# A nanobody against a Paraburkholderia DUF3168 protein

The starting design is a nanobody that lies across helices and neighbouring loops of its target, a DUF3168 domain-containing protein from Paraburkholderia.

Target sequence: MANSINAIVRVALDPLVDDRVFPGAAPPNTPTPYIAYQRVGGADSDTLDGISTTRNARMQVAVWSTSCEASTVLMDQAMAALCGDAIKGKPIGEPVDAYEEATKLYGSRLDISIWYST

Starting nanobody: QVQLVESGGGLVQAGGSLRLSCAASGITFSDYYMAWYRQDPGKQRALVARIINEGYPKYDDSVKGRFTISRDNAKNTVHLQMNSLKPEDTAVYYCNALRLLLAEEYWGQGTQVTVSS

Predicted structure:
């Protein structure tokens, strides 16, 4: 099994939303709840010699649901899955609420720093 | 040194129930996602259920609503409660431990489940 950051995030979050976890954006008319993620950066390796296989990803996680309360609960679950002992992600700040007028959906976004090996 | 030991398999009538258990040793249990796979003769092992460290489960569609996976991080155990068993559930069931960040994986020896019609 290849150790990609996308696979790490997907495997951790799949159980929360019946596999409705999407890179970038969800397809149009995706049933709620769903989660989208994208890599938005990452910290440089502490070693500059290029031998290390450990990499950092700053992953933006966006959860979407039909109410503010549901999106907040889902973000708490996503944080538990990505920041717990198995993955040890570190949240960057606090979740930010969102509302998408076009879809009438409530969202929550958070960036999480994850170290992983390739 | 790492051991995953399954128990609880056996023969049961269709419609019956079994509870499988897996005891893990030689690993830091909280670092691992735990799973049950099953294998029919001549086929590849197939995921039945997985539970991440935080306790959120994922199930194959064929067992949703009938099987329940659970884990006890204090006792280093994972369980599969199998209800409403069908002859199609007959297989060898394997405990699996996956350390996703390191792509590190361990398997138990398997336990036979036989569901008679």
């Amino acid at each position: 099994m290849a150790n990609s950051i996308n696979a790490i995030v997907r495997v951790a979050l799949d159980p929360l939303v019946d596999d409705r976890v999407f890179p970038g954006a969800a397809p149009p008319n995706t049933p709620t709840p769903y989660i989208a993620y994208q890599r938005v950066g990452g910290a440089d390796s502490d070693t500059l010699d290029g031998i290390s296989t450990t990499r950092n990803a700053r992953m933006q996680v966006a959860v979407w649901s039909t109410s503010c309360e549901a999106s907040t609960v889902l973000m708490d679950q996503a944080m538990a899955a990505l920041c717990g002992d198995a993955i040890k992600g570190k949240p960057i700040g606090e979740p930010v609420d969102a509302y998408e007028e076009a879809t009438k959906l409530y969202g929550s976004r958070l960036d999480i720093s994850i170290w992983y090996s390739t | 040194q790492v051991q995953l030991v399954e128990s609880g398999g056996g023969l049961v009538q269709a419609g019956g129930s079994l509870r499988l258990s897996c005891a893990a040793s030689g690993i830091t249990f909280s670092d691992y996602y735990m799973a049950w796979y099953r294998q029919d003769p001549g086929k590849q092992r197939a995921l039945v259920a997985r539970i991440i460290n935080e306790g959120y489960p994922k199930y194959d569609d064929s067992v949703k609503g009938r099987f329940t996976i659970s884990r006890d991080n204090a006792k280093n155990t994972v369980h599969l409660q199998m209800n409403s068993l069908k002859p199609e559930d007959t297989a060898v069931y394997y405990c699996n431990a996956l350390r996703l960040l390191l792509a590190e994986e361990y398997w138990g020896q398997g336990t036979q489940v036989t569901v008679s019609s």

Residues are numbered sequentially along each chain, not by an antibody scheme. All structures here are computed, and effects on binding are inferred from these models rather than measured.

In CDR1, Y33 rests on the target's V11 and A86. In CDR2, I52 covers target A81, E54 covers A80 and A81, and Y56 lies against P15, L16 and Q77. From CDR3, L100 meets the target's I8 and V11, and L101 its I8, I87 and Y116. Salt bridges join binder D31 to target K88, binder K58 to D14 and D19, and framework K64 to D18.

Each mutant is compared with the parent sequence, the best design up to that point.

## CDR1, CDR2 and the helical face

S30P/E54D/L98N gives a large predicted loss, and the nanobody can no longer be placed reliably. S30 only grazes the target and L98 has no steady contact. Shortening E54 may withdraw it from target A80 and A81, but the other swaps could equally disturb the loops.

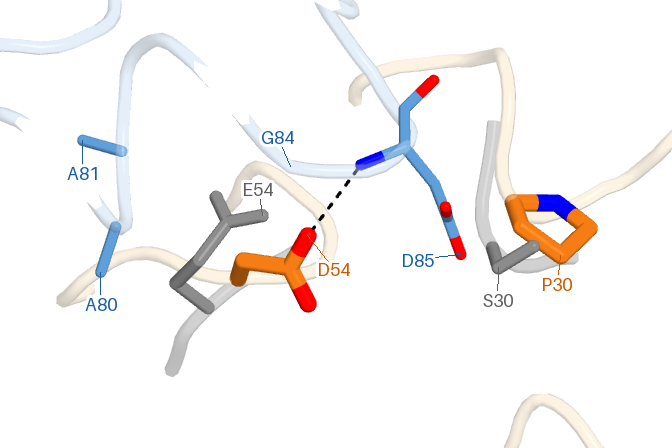
E54D and S30P near target A80, A81, G84 and D85, with old side chains gray, new ones orange and target residues blue. In every panel, a dashed line is a polar contact in that particular model; some don't hold up in repeat predictions, and the text doesn't count them.

With Y33R/E54D/L100S, the modelled interface deteriorates sharply, leaving no trustworthy pose. Charged arginine and small, polar serine replace the side chains around target V11, probably a poor match for a nonpolar surface.

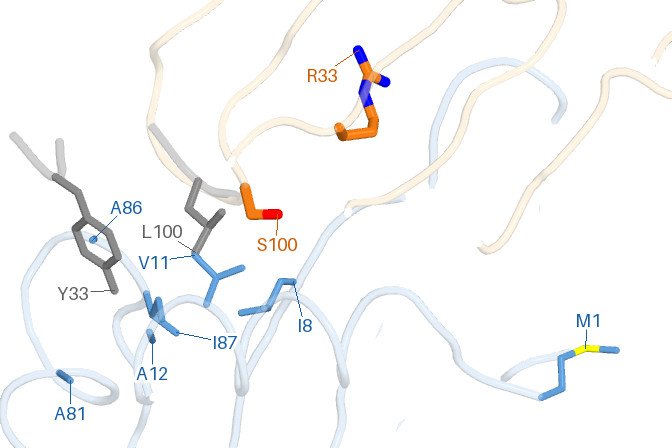
L100S and Y33R beside target I8, V11, A12 and A86.

D31L/L102E brings a predicted gain. Position 31 trades its salt bridge with target K88 for contact with D85, while position 102 shifts from brushing target S117 to brushing N3. These contacts do not explain the gain. Both swaps enter the parent sequence.

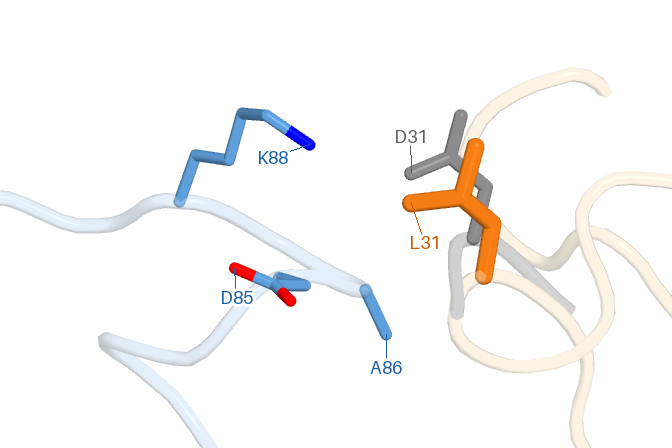
D31L beside target D85, A86 and K88.

For N53F/E54I/Y56M, the predicted loss is large and the placement uncertain. The swaps remove the E54 side chain from target A80 and A81 and the Y56 ring from P15, L16 and Q77. A more hydrophobic CDR2 is evidently not enough.

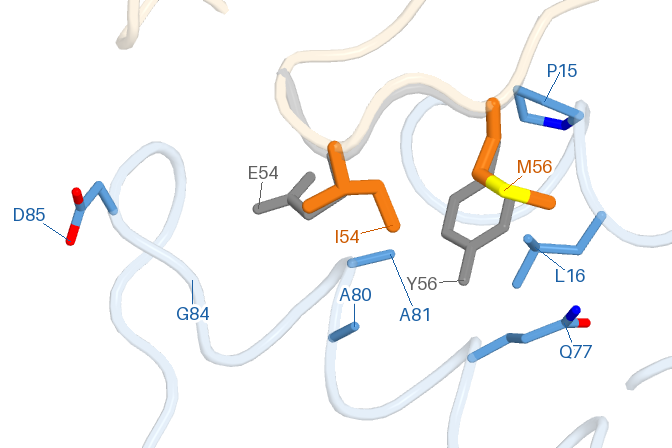
E54I and Y56M with target P15, L16, Q77, A80 and A81.

Y33K/I52Y makes the modelled interface deteriorate severely, with no dependable pose. Lysine would bring charge to the target's nonpolar V11, A12 and A86, and tyrosine may be too large where I52 meets A81.

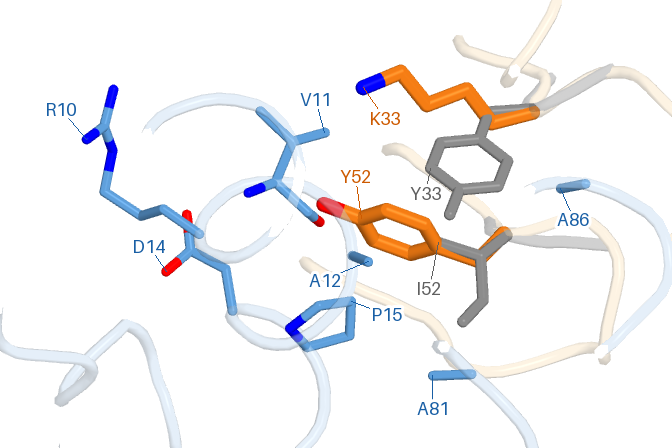
I52Y and Y33K laid onto the earlier design's pose, near target V11, A12, A81 and A86.

I52Y/Y56V also produces a large predicted loss and an unresolved placement. Crowding at target A81 is again plausible, although valine also offers P15, L16 and Q77 less surface than tyrosine does.

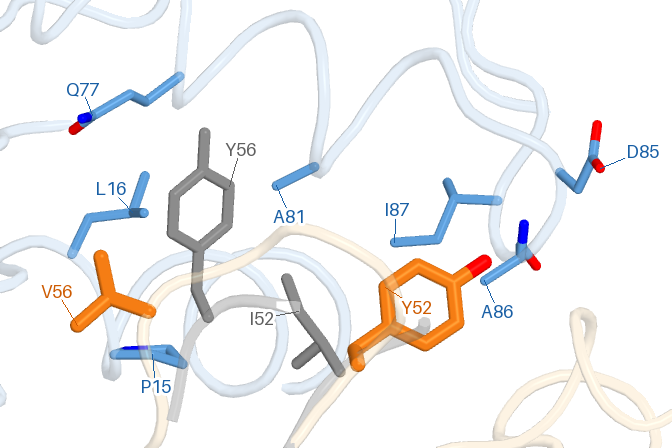
I52Y and Y56V laid onto the earlier design's pose, near target P15, L16, Q77 and A81.

## CDR3 and the neighbouring contacts

Y33F/Y56I/L101T leaves the modelled interface about level. F33 keeps the tyrosine's contacts, while I56 retains only target L16. T101 loses target I8 but reaches Y116 and forms a backbone hydrogen bond with S117, to which binder E102 also bonds. Gains and losses may cancel, and the parent sequence stays.

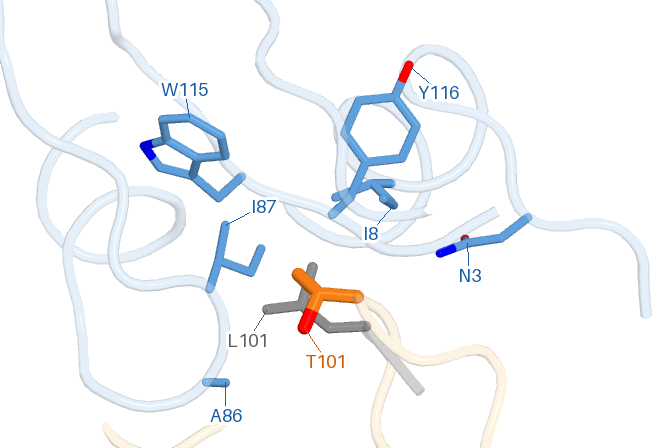
L101T among target N3, I8, I87 and Y116.

K58N/L100S causes a steep predicted loss, with no reliable docking. Neutral asparagine cannot replace the salt bridges to target D14 and D19, and serine lacks the leucine's bulk against I8 and V11. Either could be responsible.

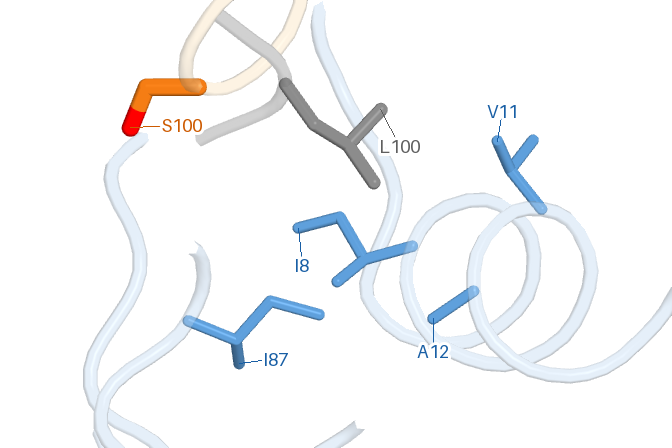
L100S laid onto the earlier design's pose, near target I8, V11, A12 and I87.

With Y33F/L101I, the modelled interface improves. F33 still covers target V11, A12 and A86, so the hydroxyl appears dispensable. I101 holds target I8 and I87, adds Y116, and makes a backbone hydrogen bond with S117. Binder E102 also bonds to S117, and A103 meets target N3.

Isoleucine, like threonine, is β-branched and may favor an extended backbone beside the target's strand. Relative to the threonine mutant, this one keeps both the target I8 contact and binder Y56, so the credit cannot be separated. Both swaps are carried forward.

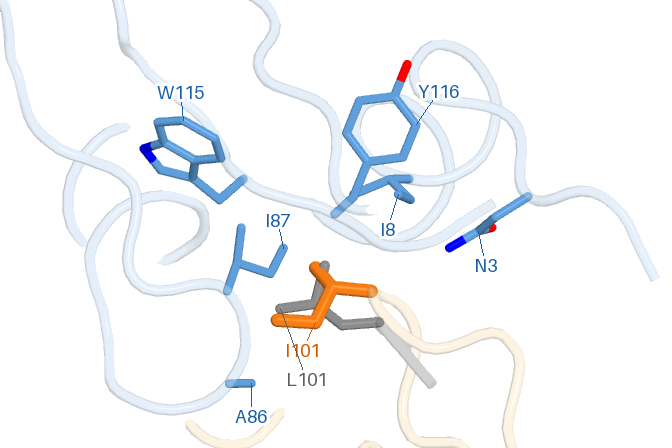
L101I among target N3, I8, I87 and Y116.

L100G/I101L leads to a large predicted loss and no credible pose. Leucine at 101 is compatible with the earlier complexes, so suspicion falls on glycine, which removes the side chain against target I8 and V11 and may loosen the loop.

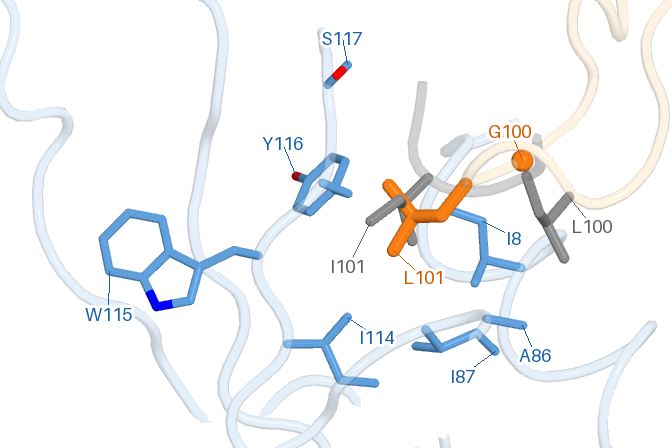
I101L and L100G near target I8, I87, Y116 and S117.

The modelled interface deteriorates greatly with L31Y/L100S. Y31 contacts target D85 and K88, which L31 by now only skims, but S100 loses V11 and the backbone hydrogen bond to N3, and hardly reaches I8. Every mutant with serine at 100 fares badly, suggesting a need for nonpolar bulk there.

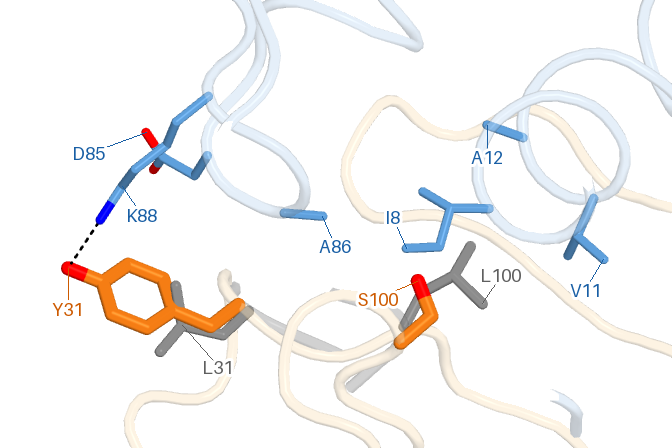
L100S and L31Y with target I8, V11, D85 and K88.

F33V/A103L results in a heavy predicted loss. L103 adds target A2 to its N3 contact, but V33 has no steady partner where the ring covered V11, A12 and A86. Binder I101 also loses its hydrogen bond to target N3. Valine is probably too short to span the gap.

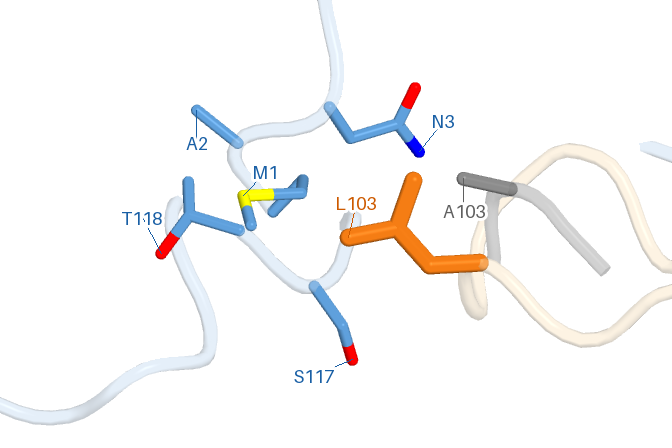
A103L near target A2, N3 and S117.

Under Y56I/A103M, the modelled interface deteriorates drastically and the pose becomes unreliable. The swaps alter contacts with target P15, L16 and Q77, and with N3. Since Y56I appears earlier in a level mutant, either methionine or the changed context may matter.

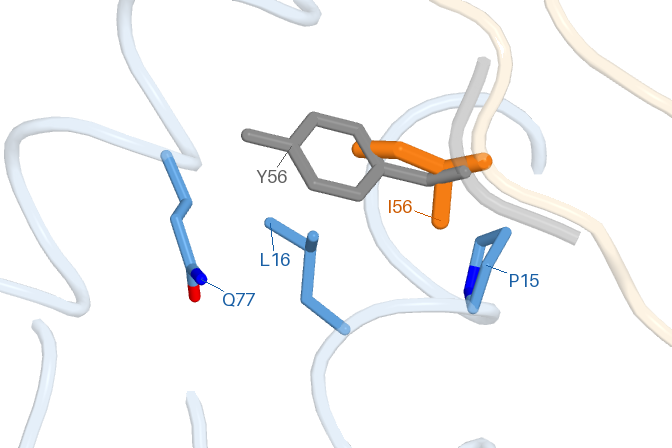
Y56I beside target P15, L16 and Q77.

## The central patch and its rim

S30T/F33L/Y56D gives a predicted loss. T30 gains a hydrogen bond to target D85, but L33 keeps only V11, and D56 scarcely reaches P15 and L16. Binder E54 bonds to the backbone of target D85 while sitting near its like charge. The new polar contacts apparently cannot make up for the missing rings.

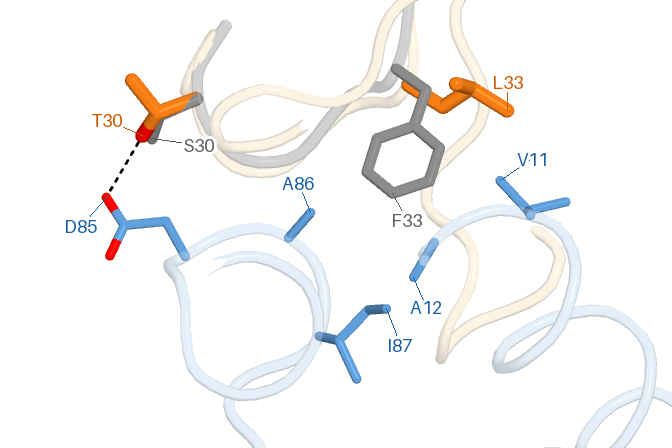
F33L and S30T near target V11, A12, D85 and A86.

L31D/P57A/A103L yields a predicted gain. D31 restores the salt bridge with target K88, A57 grazes P15 as proline did, and L103 stays against N3. Binder F33 and L100 both extend to target I87, perhaps tightening the nonpolar center. No swap is isolated, but the result points to F33V as the likelier problem in the earlier A103L mutant. All three join the parent sequence.

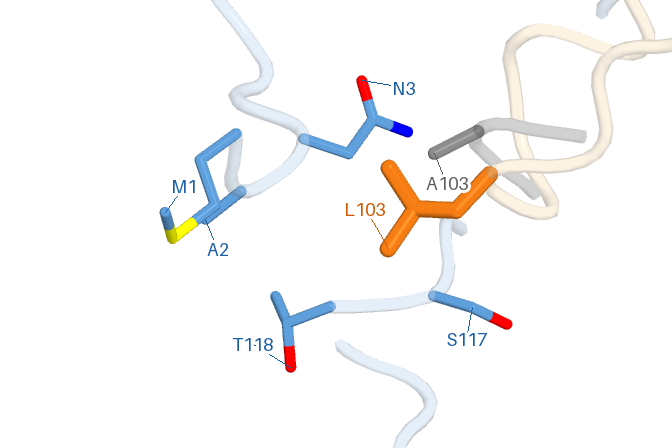
A103L with target A2, N3 and S117.

With N53Y/Y56W, the modelled interface deteriorates substantially. Y53 contacts target G84 and bonds to the A81 backbone, and W56 spreads onto A80 and A81. Meanwhile binder I52, E54 and K58 lose their contacts with A81, A80 and P15, respectively. The larger rings seem to displace their neighbours.

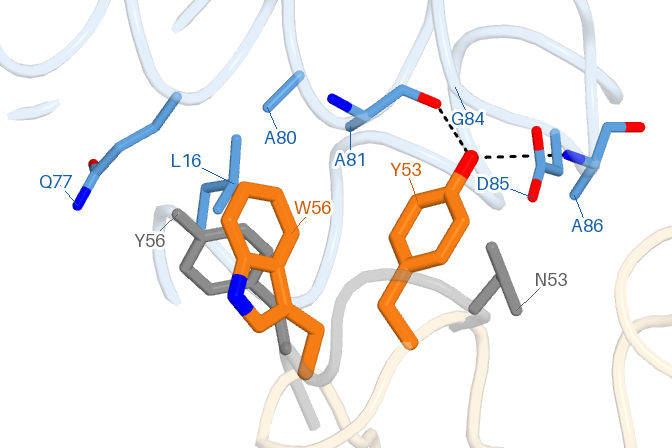
Y56W and N53Y against target L16, Q77, A80, A81 and G84.

I52S/L100F incurs a large predicted loss, with no settled placement. Serine would cover target A81 poorly, and phenylalanine may not fit the leucine's space among I8, V11 and I87.

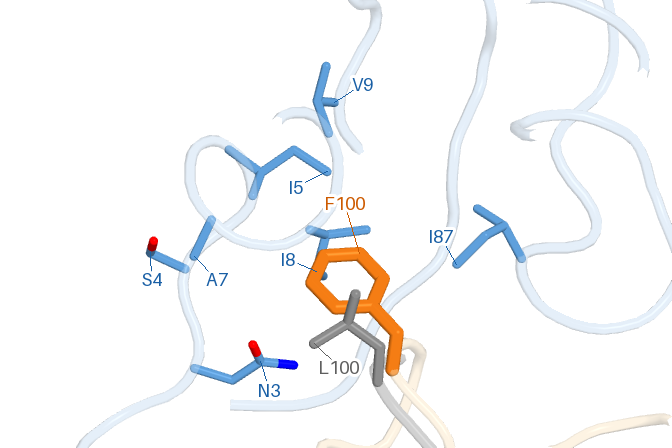
L100F laid onto the earlier design's pose, near target N3, I8 and I87.

## The whole interface

The best design carries Y33F/P57A/L101I/L102E/A103L, with position 31 back at aspartate. Its modelled interface is confident and much improved over the start.

Final nanobody: QVQLVESGGGLVQAGGSLRLSCAASGITFSDYFMAWYRQDPGKQRALVARIINEGYAKYDDSVKGRFTISRDNAKNTVHLQMNSLKPEDTAVYYCNALRLIELEEYWGQGTQVTVSS

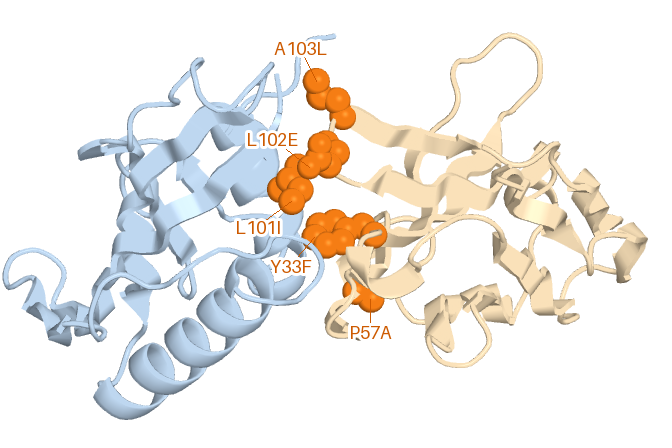
The final complex, with the target pale blue, the binder pale orange and side chains that differ from the start as orange spheres.

The predictions favor a closely fitted hydrophobic center over the target's I8, V11, A12, A86 and I87, supplied by an aromatic ring at binder position 33, leucine at 100 and isoleucine at 101. CDR3 adds hydrogen bonds to target N3 and S117, including one from E102. The favored CDR2 keeps I52 and E54 over target A81 and A80, and Y56 against L16 and Q77. At the rim, binder K58 and K64 complement the target's D14, D19 and D18, while D31 pairs with K88, though that bridge appears optional.

The models argue against charged or small side chains at 33, departures from leucine at 100 or isoleucine at 52, and extra bulk in CDR2. Because every mutant combines swaps, these preferences are inferences from recurring patterns.